# Side-chain replacements in a nanobody against a Campylobacter coli HNH endonuclease family protein

The target is an HNH endonuclease family protein from Campylobacter coli, or possibly one domain of it.

Target sequence: MKNTVFVFEDNIIFEINIFEKSNKEDFRYFLDENSNLTKSTKMIIVEAKQNIPSFENFLEVSRNFDSRKTKYILFLYAYVYDDFKQVIDSGSLEVEHILPKQWQNANFNEWDEQSHFEYLENIGNKILLPKKSNIKCIDNFFAKKQIEYSNSNNANLKEVLDLSKRTKNIWTKEDIDNRAQAIYSKMVEFLQG

Starting nanobody, numbered sequentially rather than by an antibody scheme: QVQLQESGGGLVQAGGSLRLSCAAAGRTSNLANRGWFRQAPGKEREFVGTMDWIDGDTYYADSVKGRFIISRDNAKNTVYLQMNSLKPEDTAVYYCAALVVDRDELTADQYWGQGTQVTVSS

Modelled complex:
């Protein structure tokens, strides 16, 4: 059982217990019920609700998360994105970098060395993807990744399917900025109830 | 199986203008994006700008915004790069590039022209 906590000064954004739940109320009920847990767990949940970071602080802290913390944020966002309509199996998911680590060979994008460094680890450039699809994507350019995103293995990941269907064939700074803002805004909205 | 042919490169004085053309031939029905890249001596190839061929939306590198304009002629299957207010740092080989996406065949490929030299003298 794992927790995600929004704490901006200690490099912890969220710590939330995620059960195999299929609806929004089950996630909120768990958050509220845990307010009566042990002092350390209660402090984590209360701190997240009372100490919501600024968007800028969220971006800075989240870019330095290890893959485990990144997966927790993205996992909850995957549920929020689809309004908890489908159960998501977390067991085989990896963090996919939409703007790839190796970008020069496939650059129909606005990237140079500086902007790639600035955006690569932005939370808006990250999405959960089944391990098999993540391996197949590797460092391919966005239009080629869209083909793999359409794979039936991704059927219960609404975000991935929506990316596969968009007609814009490049992944831009604006896309990353918009996604990062959406992740932040929806997570704050979800915590505040 | 797309062939791209650039033209219009040359020598120009700083502050001047030059227009590059890139005609596409071959299997052009699935061309999704077309654009321009450049490579200065001793540097990596860098993005200049691209146009989404369906809706005509354009995207530019910050270094050329407001000075370079991408346009097209669909009948001639040609993309253009109008380069205004040229600077010596714009000196490079300019490459036309095209992105081909076929959702039915599940393929996506990139094609490149041979390049054309642009030299901006101070």
């Amino acid at each position: 059982m794992k927790n995600t906590v929004f704490v901006f000064e200690d490099n912890i954004i969220f710590e939330i217990n995620i059960f195999e739940k299929s609806n929004k109320e089950d996630f909120r009920y768990f958050l509220d019920e845990n307010s009566n847990l042990t002092k350390s767990t209660k402090m984590i949940i209360v701190e997240a609700k009372q100490n919501i970071p600024s968007f800028e602080n969220f971006l800075e802290v989240s870019r330095n998360f290890d893959s485990r913390k990144t997966k927790y944020i993205l996992f909850l966002y995957a549920y929020v994105y689809d309004d908890f309509k489908q159960v998501i199996d977390s067991g085989s998911l990896e963090v996919e970098h939409i703007l790839p680590k190796q970008w020069q060979n496939a650059n129909f994008n606005e990237w140079d060395e500086q902007s790639h460094f600035e955006y690569l680890e932005n939370i808006g450039n990250k999405i959960l993807l089944p391990k098999k699809s993540n391996i197949k994507c590797i460092d391919n350019f966005f239009a080629k990744k869209q083909i793999e995103y359409s794979n039936s293995n991704n059927a219960n990941l609404k975000e991935v399917l929506d990316l596969s269907k968009r007609t814009k064939n490049i992944w831009t700074k604006e896309d990353i900025d918009n996604r990062a803002q959406a992740i932040y805004s929806k997570m704050v909205e979800f915590l505040q109830g | 199986q797309v062939q791209l042919q650039e033209s219009g490169g040359g020598l120009v004085q700083a502050g001047g203008s030059l227009r590059l053309s890139c005609a596409a031939a071959g299997r052009t029905s699935n061309l999704a994006n077309r654009g321009w890249f450049r490579q200065a001596p001793g540097k990596e190839r860098e993005f200049v700008g691209t146009m989404d061929w369906i809706d005509g939306d354009t995207y530019y590198a910050d270094s050329v915004k407001g000075r370079f304009i991408i346009s097209r002629d669909n009948a001639k299957n040609t993309v253009y790069l109008q380069m205004n207010s040229l600077k010596p740092e714009d000196t490079a080989v300019y490459y036309c590039a095209a992105l081909v996406v076929d959702r039915d065949e599940l393929t996506a490929d990139q094609y490149w022209g041979q390049g054309t030299q642009v030299t901006v003298s101070s």

None of these binders has been made or assayed, and all structures and binding effects are computed predictions.

## The binder loops around target Phe108, Phe141 and Asn169

The first mutant, Ala32Ile, enlarges a CDR1 residue that only grazes Asn169 of the target. The predicted outcome is a large loss of binding. The mutant cannot be placed on the target with confidence, perhaps because a branched side chain crowds a site suited to a methyl group. The starting design remains the current lead.

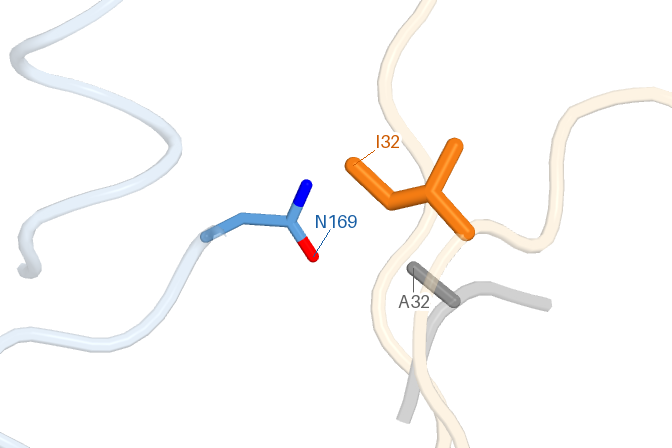
Ala32Ile beside target Asn169, with the old side chain in gray, the new one in orange and the target in blue. Here and below, any dashes link polar atoms that lie close in one sampled model; the text follows the consensus of the predictions, so the two can differ.

Ala108Val alters a CDR3 alanine that rests against target Phe141, Ala143 and Lys144. This variant is expected to leave the binder far less able to bind the target. No reliable complex emerges, which suggests that the alanine fits too closely against the start of the target helix to admit two more methyl groups.

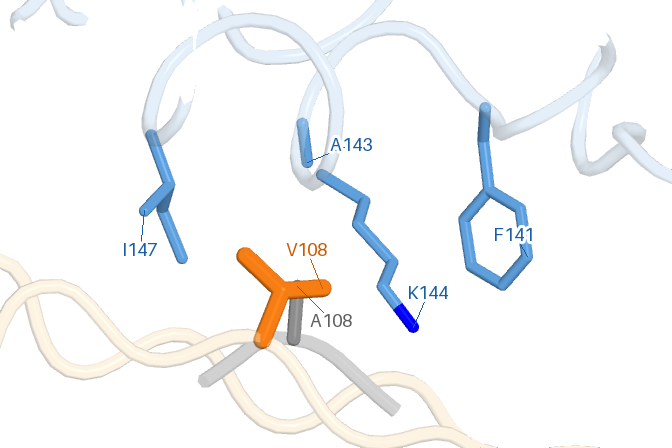
Ala108Val with target Phe141, Ala143, Lys144 and Ile147.

Asn33Trp puts the largest aromatic side chain in place of a CDR1 amide that lies against target Phe108. As modelled, the binder greatly underperforms the current lead. Its position on the target is uncertain. Although aromatic rings often pair well, there may be too little room for an indole here.

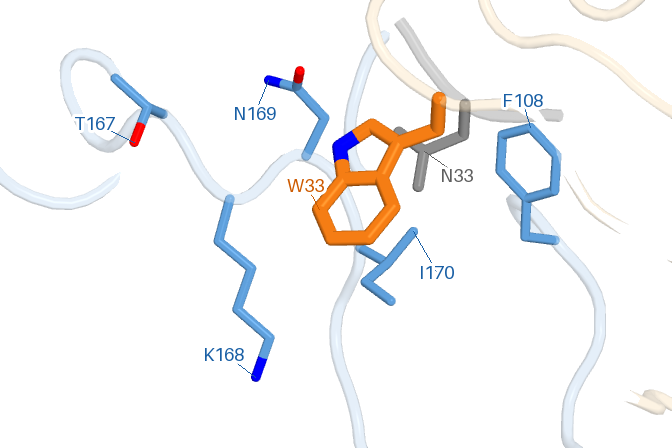
Asn33Trp with target Phe108 and the loop from Thr167 to Ile170.

In CDR2, Thr50Lys replaces a residue in faint contact with target Phe108 and Ile170. The computed result is a steep fall in binding, with no dependable placement of the nanobody. A long, charged side chain is probably ill suited to these nonpolar neighbours, which cannot compensate it for the loss of surrounding water.

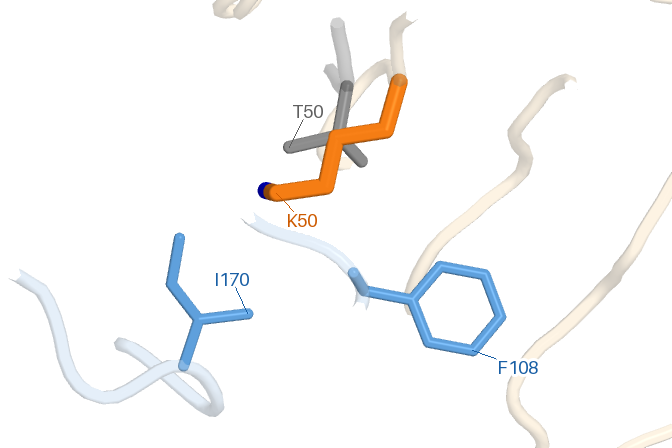
Thr50Lys near target Phe108 and Ile170.

Leu106Ile exchanges a CDR3 leucine, which leans on Ile147 in a target helix, for its isomer. The replacement is predicted to leave the binder less able to bind, and its new contacts cannot be assigned. Since size and hydrophobicity hardly change, the likely cause is shape: isoleucine branches closer to the backbone and may constrain the loop differently.

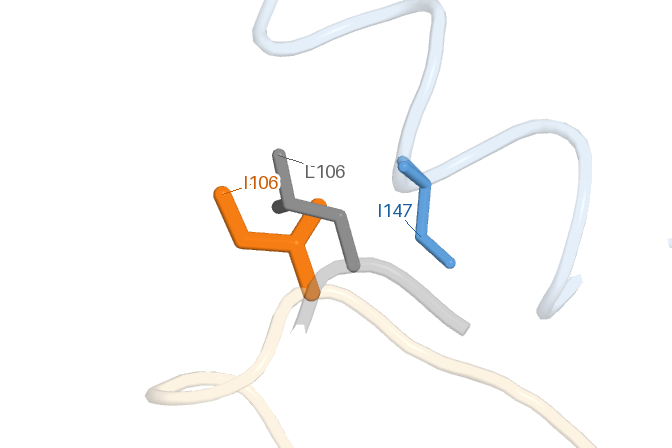
Leu106Ile beside target Ile147.

Leu99Lys introduces a charge where CDR3 meets target Phe108, Phe141 and Ala143. In the prediction, this mutant falls far short of the current lead and finds no well-defined binding orientation. The leucine appears to belong to a hydrophobic cluster, within which an ammonium group would be costly to bury.

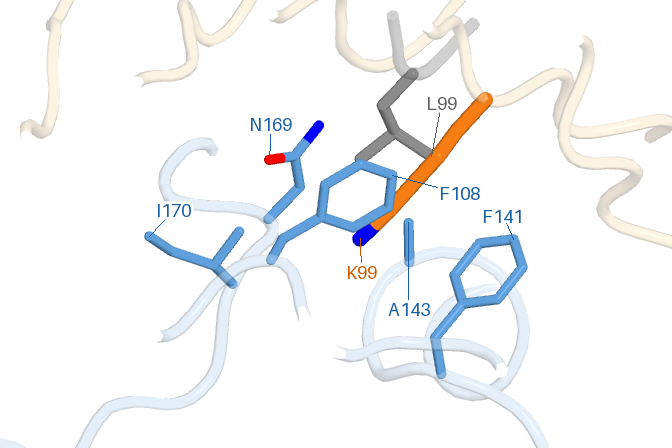
Leu99Lys among target Phe108, Phe141, Ala143, Asn169 and Ile170.

## The polar contacts of CDR3

Arg103Tyr removes a CDR3 arginine that hydrogen-bonds to target Gln146 and Asn169 and to the backbone of target Ser164. The modelled outcome is a loss of binding. The complex is too uncertain to show what tyrosine touches, but its rigid ring and single hydroxyl are unlikely to reproduce the reach and hydrogen bonding of arginine.

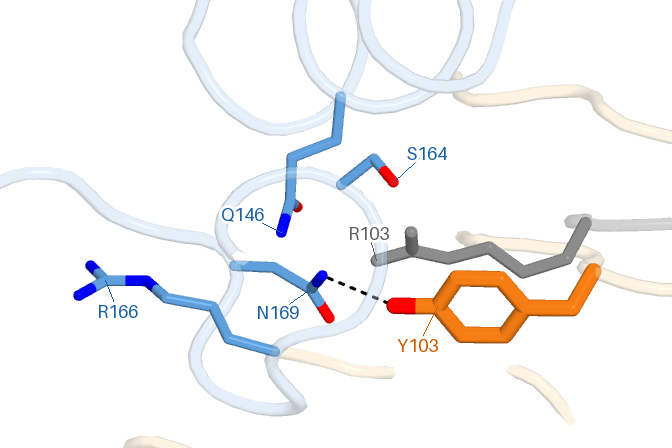
Arg103Tyr with target Gln146, Ser164, Arg166 and Asn169.

Arg103Pro replaces the same hydrogen-bonding arginine with a compact, cyclic residue. This variant is also expected to bind less well than the current lead, and it has no trustworthy placement. Proline may distort the loop, although the simplest explanation for both replacements is the loss of the arginine's polar contacts.

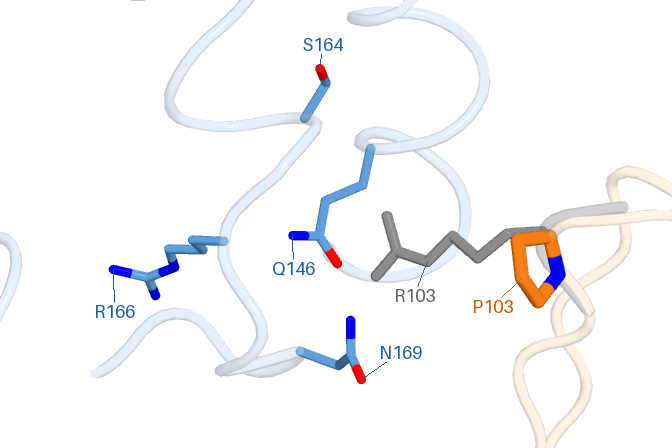
Arg103Pro with target Gln146, Ser164, Arg166 and Asn169.

## The end of CDR2 and the length of CDR3

The next mutant combines Tyr59His in CDR2 with Val101Thr and Asp109Gly in CDR3. Tyr59 lies against target Lys168 and Ile170, while Val101 brushes target Ala143 and Asn169, and Asp109 just reaches target Phe141. The predicted outcome is a large drop in binding, without a credible bound arrangement. A smaller ring, a more polar side chain and a looser backbone could each contribute, and their effects cannot be separated.

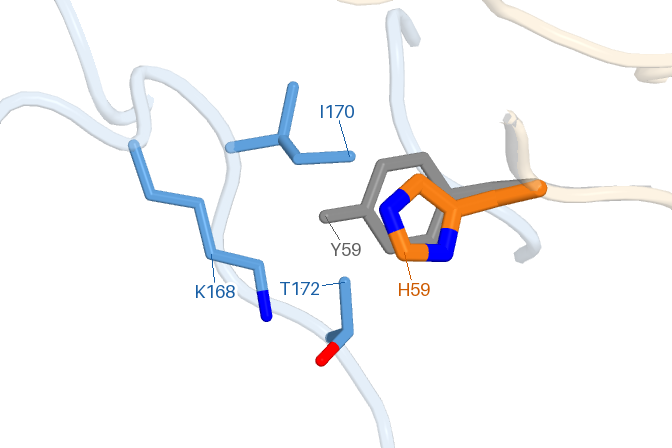
Tyr59His with target Lys168, Ile170 and Thr172, the mutant being laid onto the earlier design's pose.

Ala97Trp adds bulk at the base of CDR3, where the alanine touches target Phe108. The variant is predicted to leave the binder about as able to bind as before. The tryptophan makes no consistent target contact, binder Leu99 parts from target Phe108, and binder Arg103 loses its hydrogen bonds to target Gln146 and Asn169. The contacts do not explain why these losses are tolerated. The replacement is not carried forward.

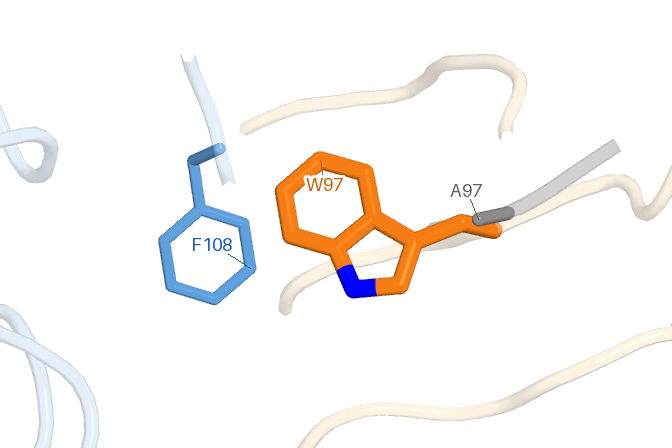
Ala97Trp and target Phe108.

Arg103Met, Leu106Arg and Thr107Pro together alter the CDR3 arginine that bonds to target Gln146, Ser164 and Asn169, the leucine resting on target Ile147, and a threonine that skims that isoleucine. As computed, the binder performs far below the current lead, and its contacts are unresolved. The result agrees with the single replacements at positions 103 and 106, although a proline in the loop may add its own cost.

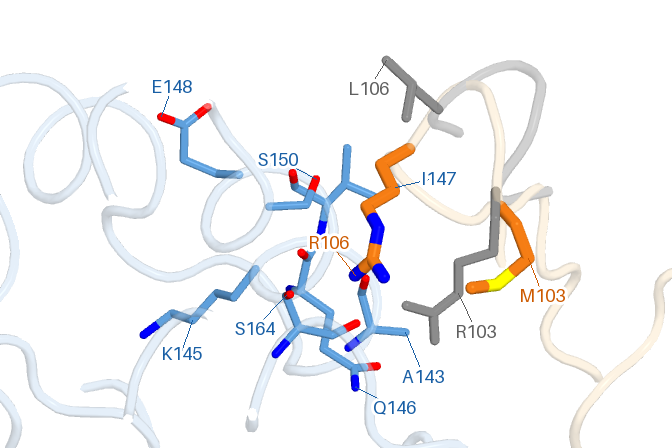
Arg103Met and Leu106Arg laid onto the earlier design's pose, with target residues including Ala143, Gln146, Ile147 and Ser164.

## CDR1 position 33 and the neighbouring loops

Asn33Val exchanges the CDR1 amide beside target Phe108 for a nonpolar side chain of similar size. The predicted outcome is a gain in binding. Valine keeps the contact with target Phe108 and also reaches target Ile170, while binder Arg103 loses its hydrogen bond to target Asn169. Taken with the tryptophan result, this suggests that the site favors a hydrophobic residue only if it is compact. The Val33 mutant becomes the current lead.

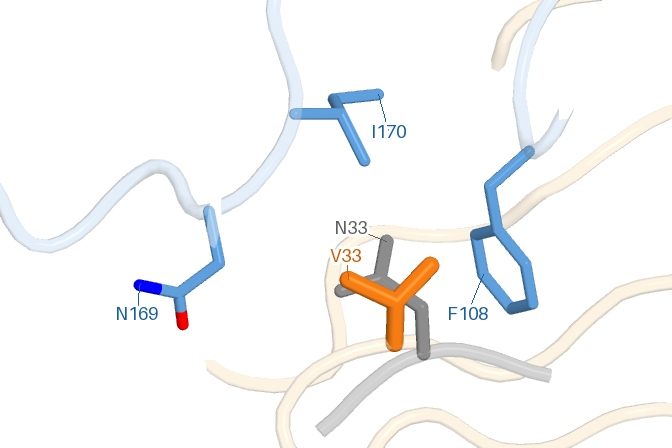
Asn33Val with target Phe108, Asn169 and Ile170.

On this background, Thr50His in CDR2 is combined with Leu99Met and Val101Phe in CDR3. In the current lead, Thr50 sits against target Phe108, Leu99 against target Phe108, Phe141 and Ala143, and Val101 against target Asn169. The variant is expected to be much less able to bind. It yields no reliable complex, possibly because the new rings overfill the interface, though no single replacement can be blamed.

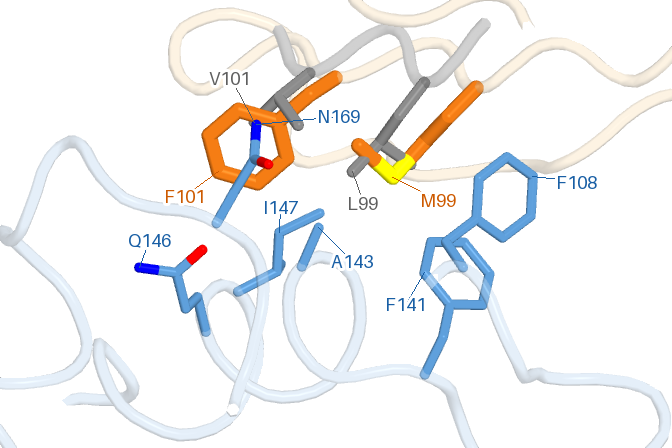
Leu99Met and Val101Phe with target Phe108, Phe141, Ala143, Gln146, Ile147 and Asn169.

Val33Phe, Leu106Tyr and Thr107Arg enlarge the valine that contacts target Phe108 and Ile170, along with two CDR3 residues that now only graze target Ile147. In the model, the binder underperforms the current lead, and its orientation is uncertain. Crowding at position 33 would fit the earlier tryptophan result, but the CDR3 replacements could equally be responsible.

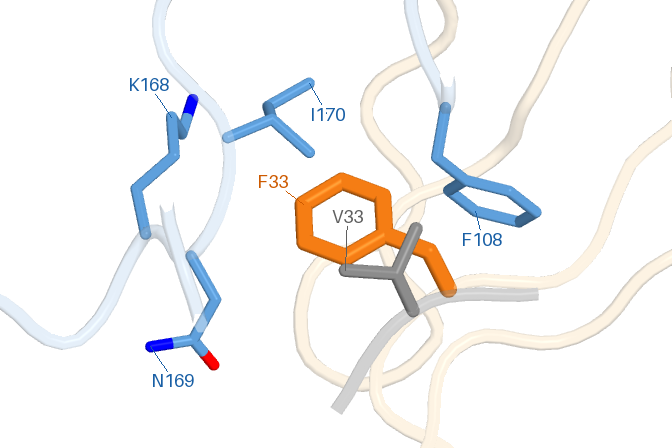
Val33Phe with target Phe108, Lys168, Asn169 and Ile170.

## CDR2 and the target loop from Thr167 to Asn169

Asp52Ala, Leu106Ser and Thr107Ser all shorten binder side chains. Asp52 in CDR2 lightly touches target Thr167, Lys168 and Asn169, and the other two are in marginal contact with target Ile147. The computed outcome is a large loss of binding, with no clear placement on the target. Such light contacts scarcely account for it, so these residues may also help to shape their own loops.

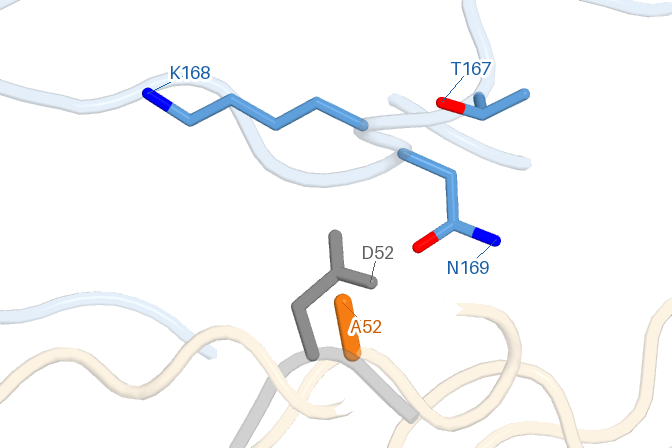
Asp52Ala beside target Thr167, Lys168 and Asn169.

Ile54Ser places a small polar residue at a CDR2 position that has no persistent contact with the target. This variant is predicted to leave the binder far better able to bind. Serine itself only brushes target Thr167, Lys168 and Asn169, but hydrogen bonds appear elsewhere: from the binder's Ala32 backbone to target Asn169, from binder Thr50 to the backbone of target Phe108, and from binder Asp52 to the backbone of target Asn169.

In exchange, binder Glu44 loses its hydrogen bond to target Gln104, binder Arg103 loses one to the backbone of target Arg166, and binder Leu99 no longer rests on target Ala143. Removing a bulky hydrophobic group probably lets CDR1 and CDR2 settle against this polar target loop, so that the benefit arises mostly through neighbouring residues. The mutant, carrying Val33 and Ser54, becomes the current lead.

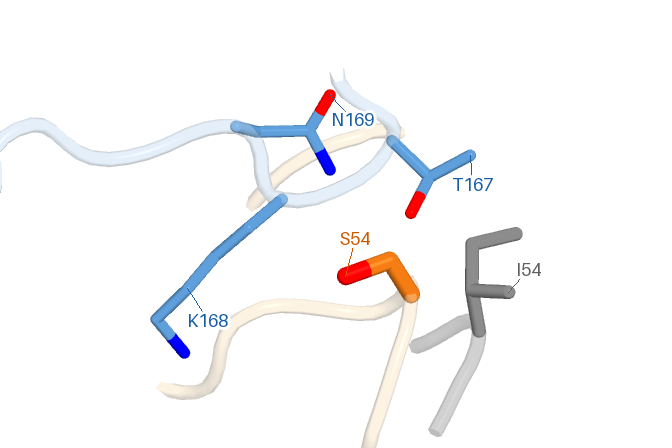
Ile54Ser beside target Thr167, Lys168 and Asn169.

Trp53Phe in CDR2 is next joined by Leu99Ile and Gln110Glu in CDR3. Trp53 makes glancing contact with target Asn169, Leu99 lies against target Phe108 and Phe141, and Gln110 meets target Phe108. As modelled, the binder outperforms the current lead. Phe53 and Ile99 keep the partners of the residues they replace, binder Glu110 touches target Phe141 as well as Phe108, and binder Leu106 loses its packing against target Ile147. A closer fit around the target's aromatic pair is plausible, but the gain cannot be assigned to one replacement. All three are carried into the current lead.

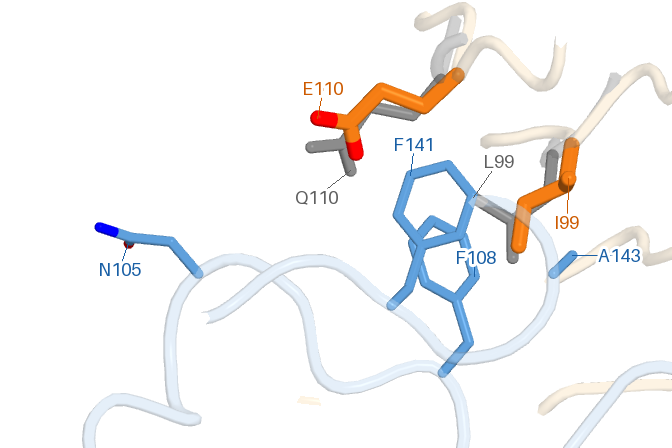
Leu99Ile and Gln110Glu with target Asn105, Phe108, Phe141 and Ala143.

Val33His, Asp52Tyr and Ser54Glu change binder residues gathered around target Asn169. Val33 now rests against that asparagine, Asp52 hydrogen-bonds to its side chain and backbone, and Ser54 skims the target loop that carries it. The predicted outcome is a large loss of binding, and no dependable complex is obtained. Larger side chains may push the loop away, and the aspartate's hydrogen bonds are forfeited, though the share of each replacement is unknown. None is retained.

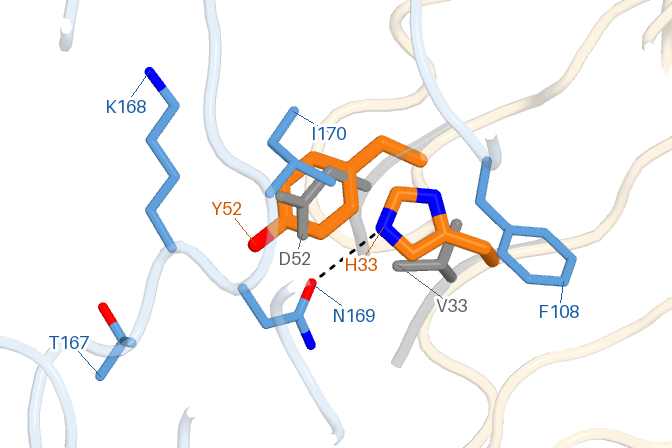
Asp52Tyr and Val33His with target Phe108 and the loop from Thr167 to Ile170.

## The interface as a whole

The best design carries Asn33Val, Trp53Phe, Ile54Ser, Leu99Ile and Gln110Glu. It is predicted to bind far better than the starting nanobody, and its interface is modelled with confidence.

Final sequence: QVQLQESGGGLVQAGGSLRLSCAAAGRTSNLAVRGWFRQAPGKEREFVGTMDFSDGDTYYADSVKGRFIISRDNAKNTVYLQMNSLKPEDTAVYYCAAIVVDRDELTADEYWGQGTQVTVSS

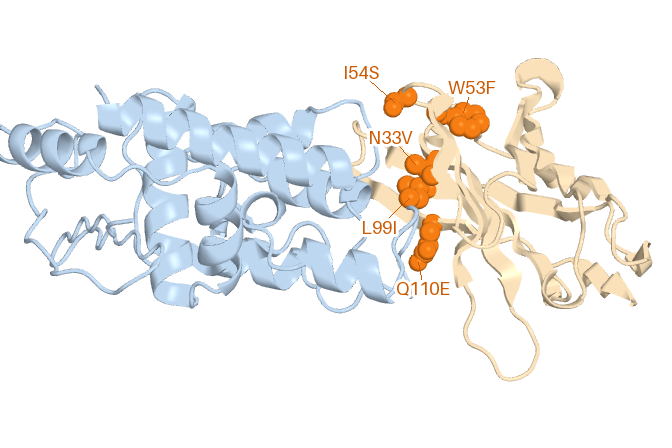
The final complex, with the target in pale blue, the binder in pale orange and the side chains that differ from the start as orange spheres.

The predictions favor a binder that covers target Phe108 and Phe141 with closely fitting, mostly nonpolar surfaces. The binder's framework residues Phe37 and Phe47 surround target Phe108 together with Thr50 and Ala97, while its Ile99 and Glu110 reach both rings. Leucine or isoleucine suits binder position 99, and alanine is preferred to valine at position 108, against target Phe141 and Lys144.

Around target Lys168 and Asn169, the predictions favor compact side chains and polar partners: alanine at binder position 32, valine at 33, a hydrogen-bonding aspartate at 52 and serine at 54. Binder Asp55 and Asp57 form salt bridges with target Lys168, to which binder Tyr59 also hydrogen-bonds. Further out, binder Lys65 pairs with target Glu110, and binder Asp62 lies near the like-charged target Asp112, although none of these charge pairs is probed by a replacement. In CDR3, arginine remains the preferred residue at 103, where it bonds to the backbone of target Ser164, as does leucine at 106 despite its variable contact.

The changes to avoid, on these predictions, are lysine at binder positions 50 and 99, added bulk at 32 and 108, and aromatic rings at 33. No mutant that substantially enlarges a side chain improves predicted binding, so this target appears to favor a close fit with modest side chains over added bulk.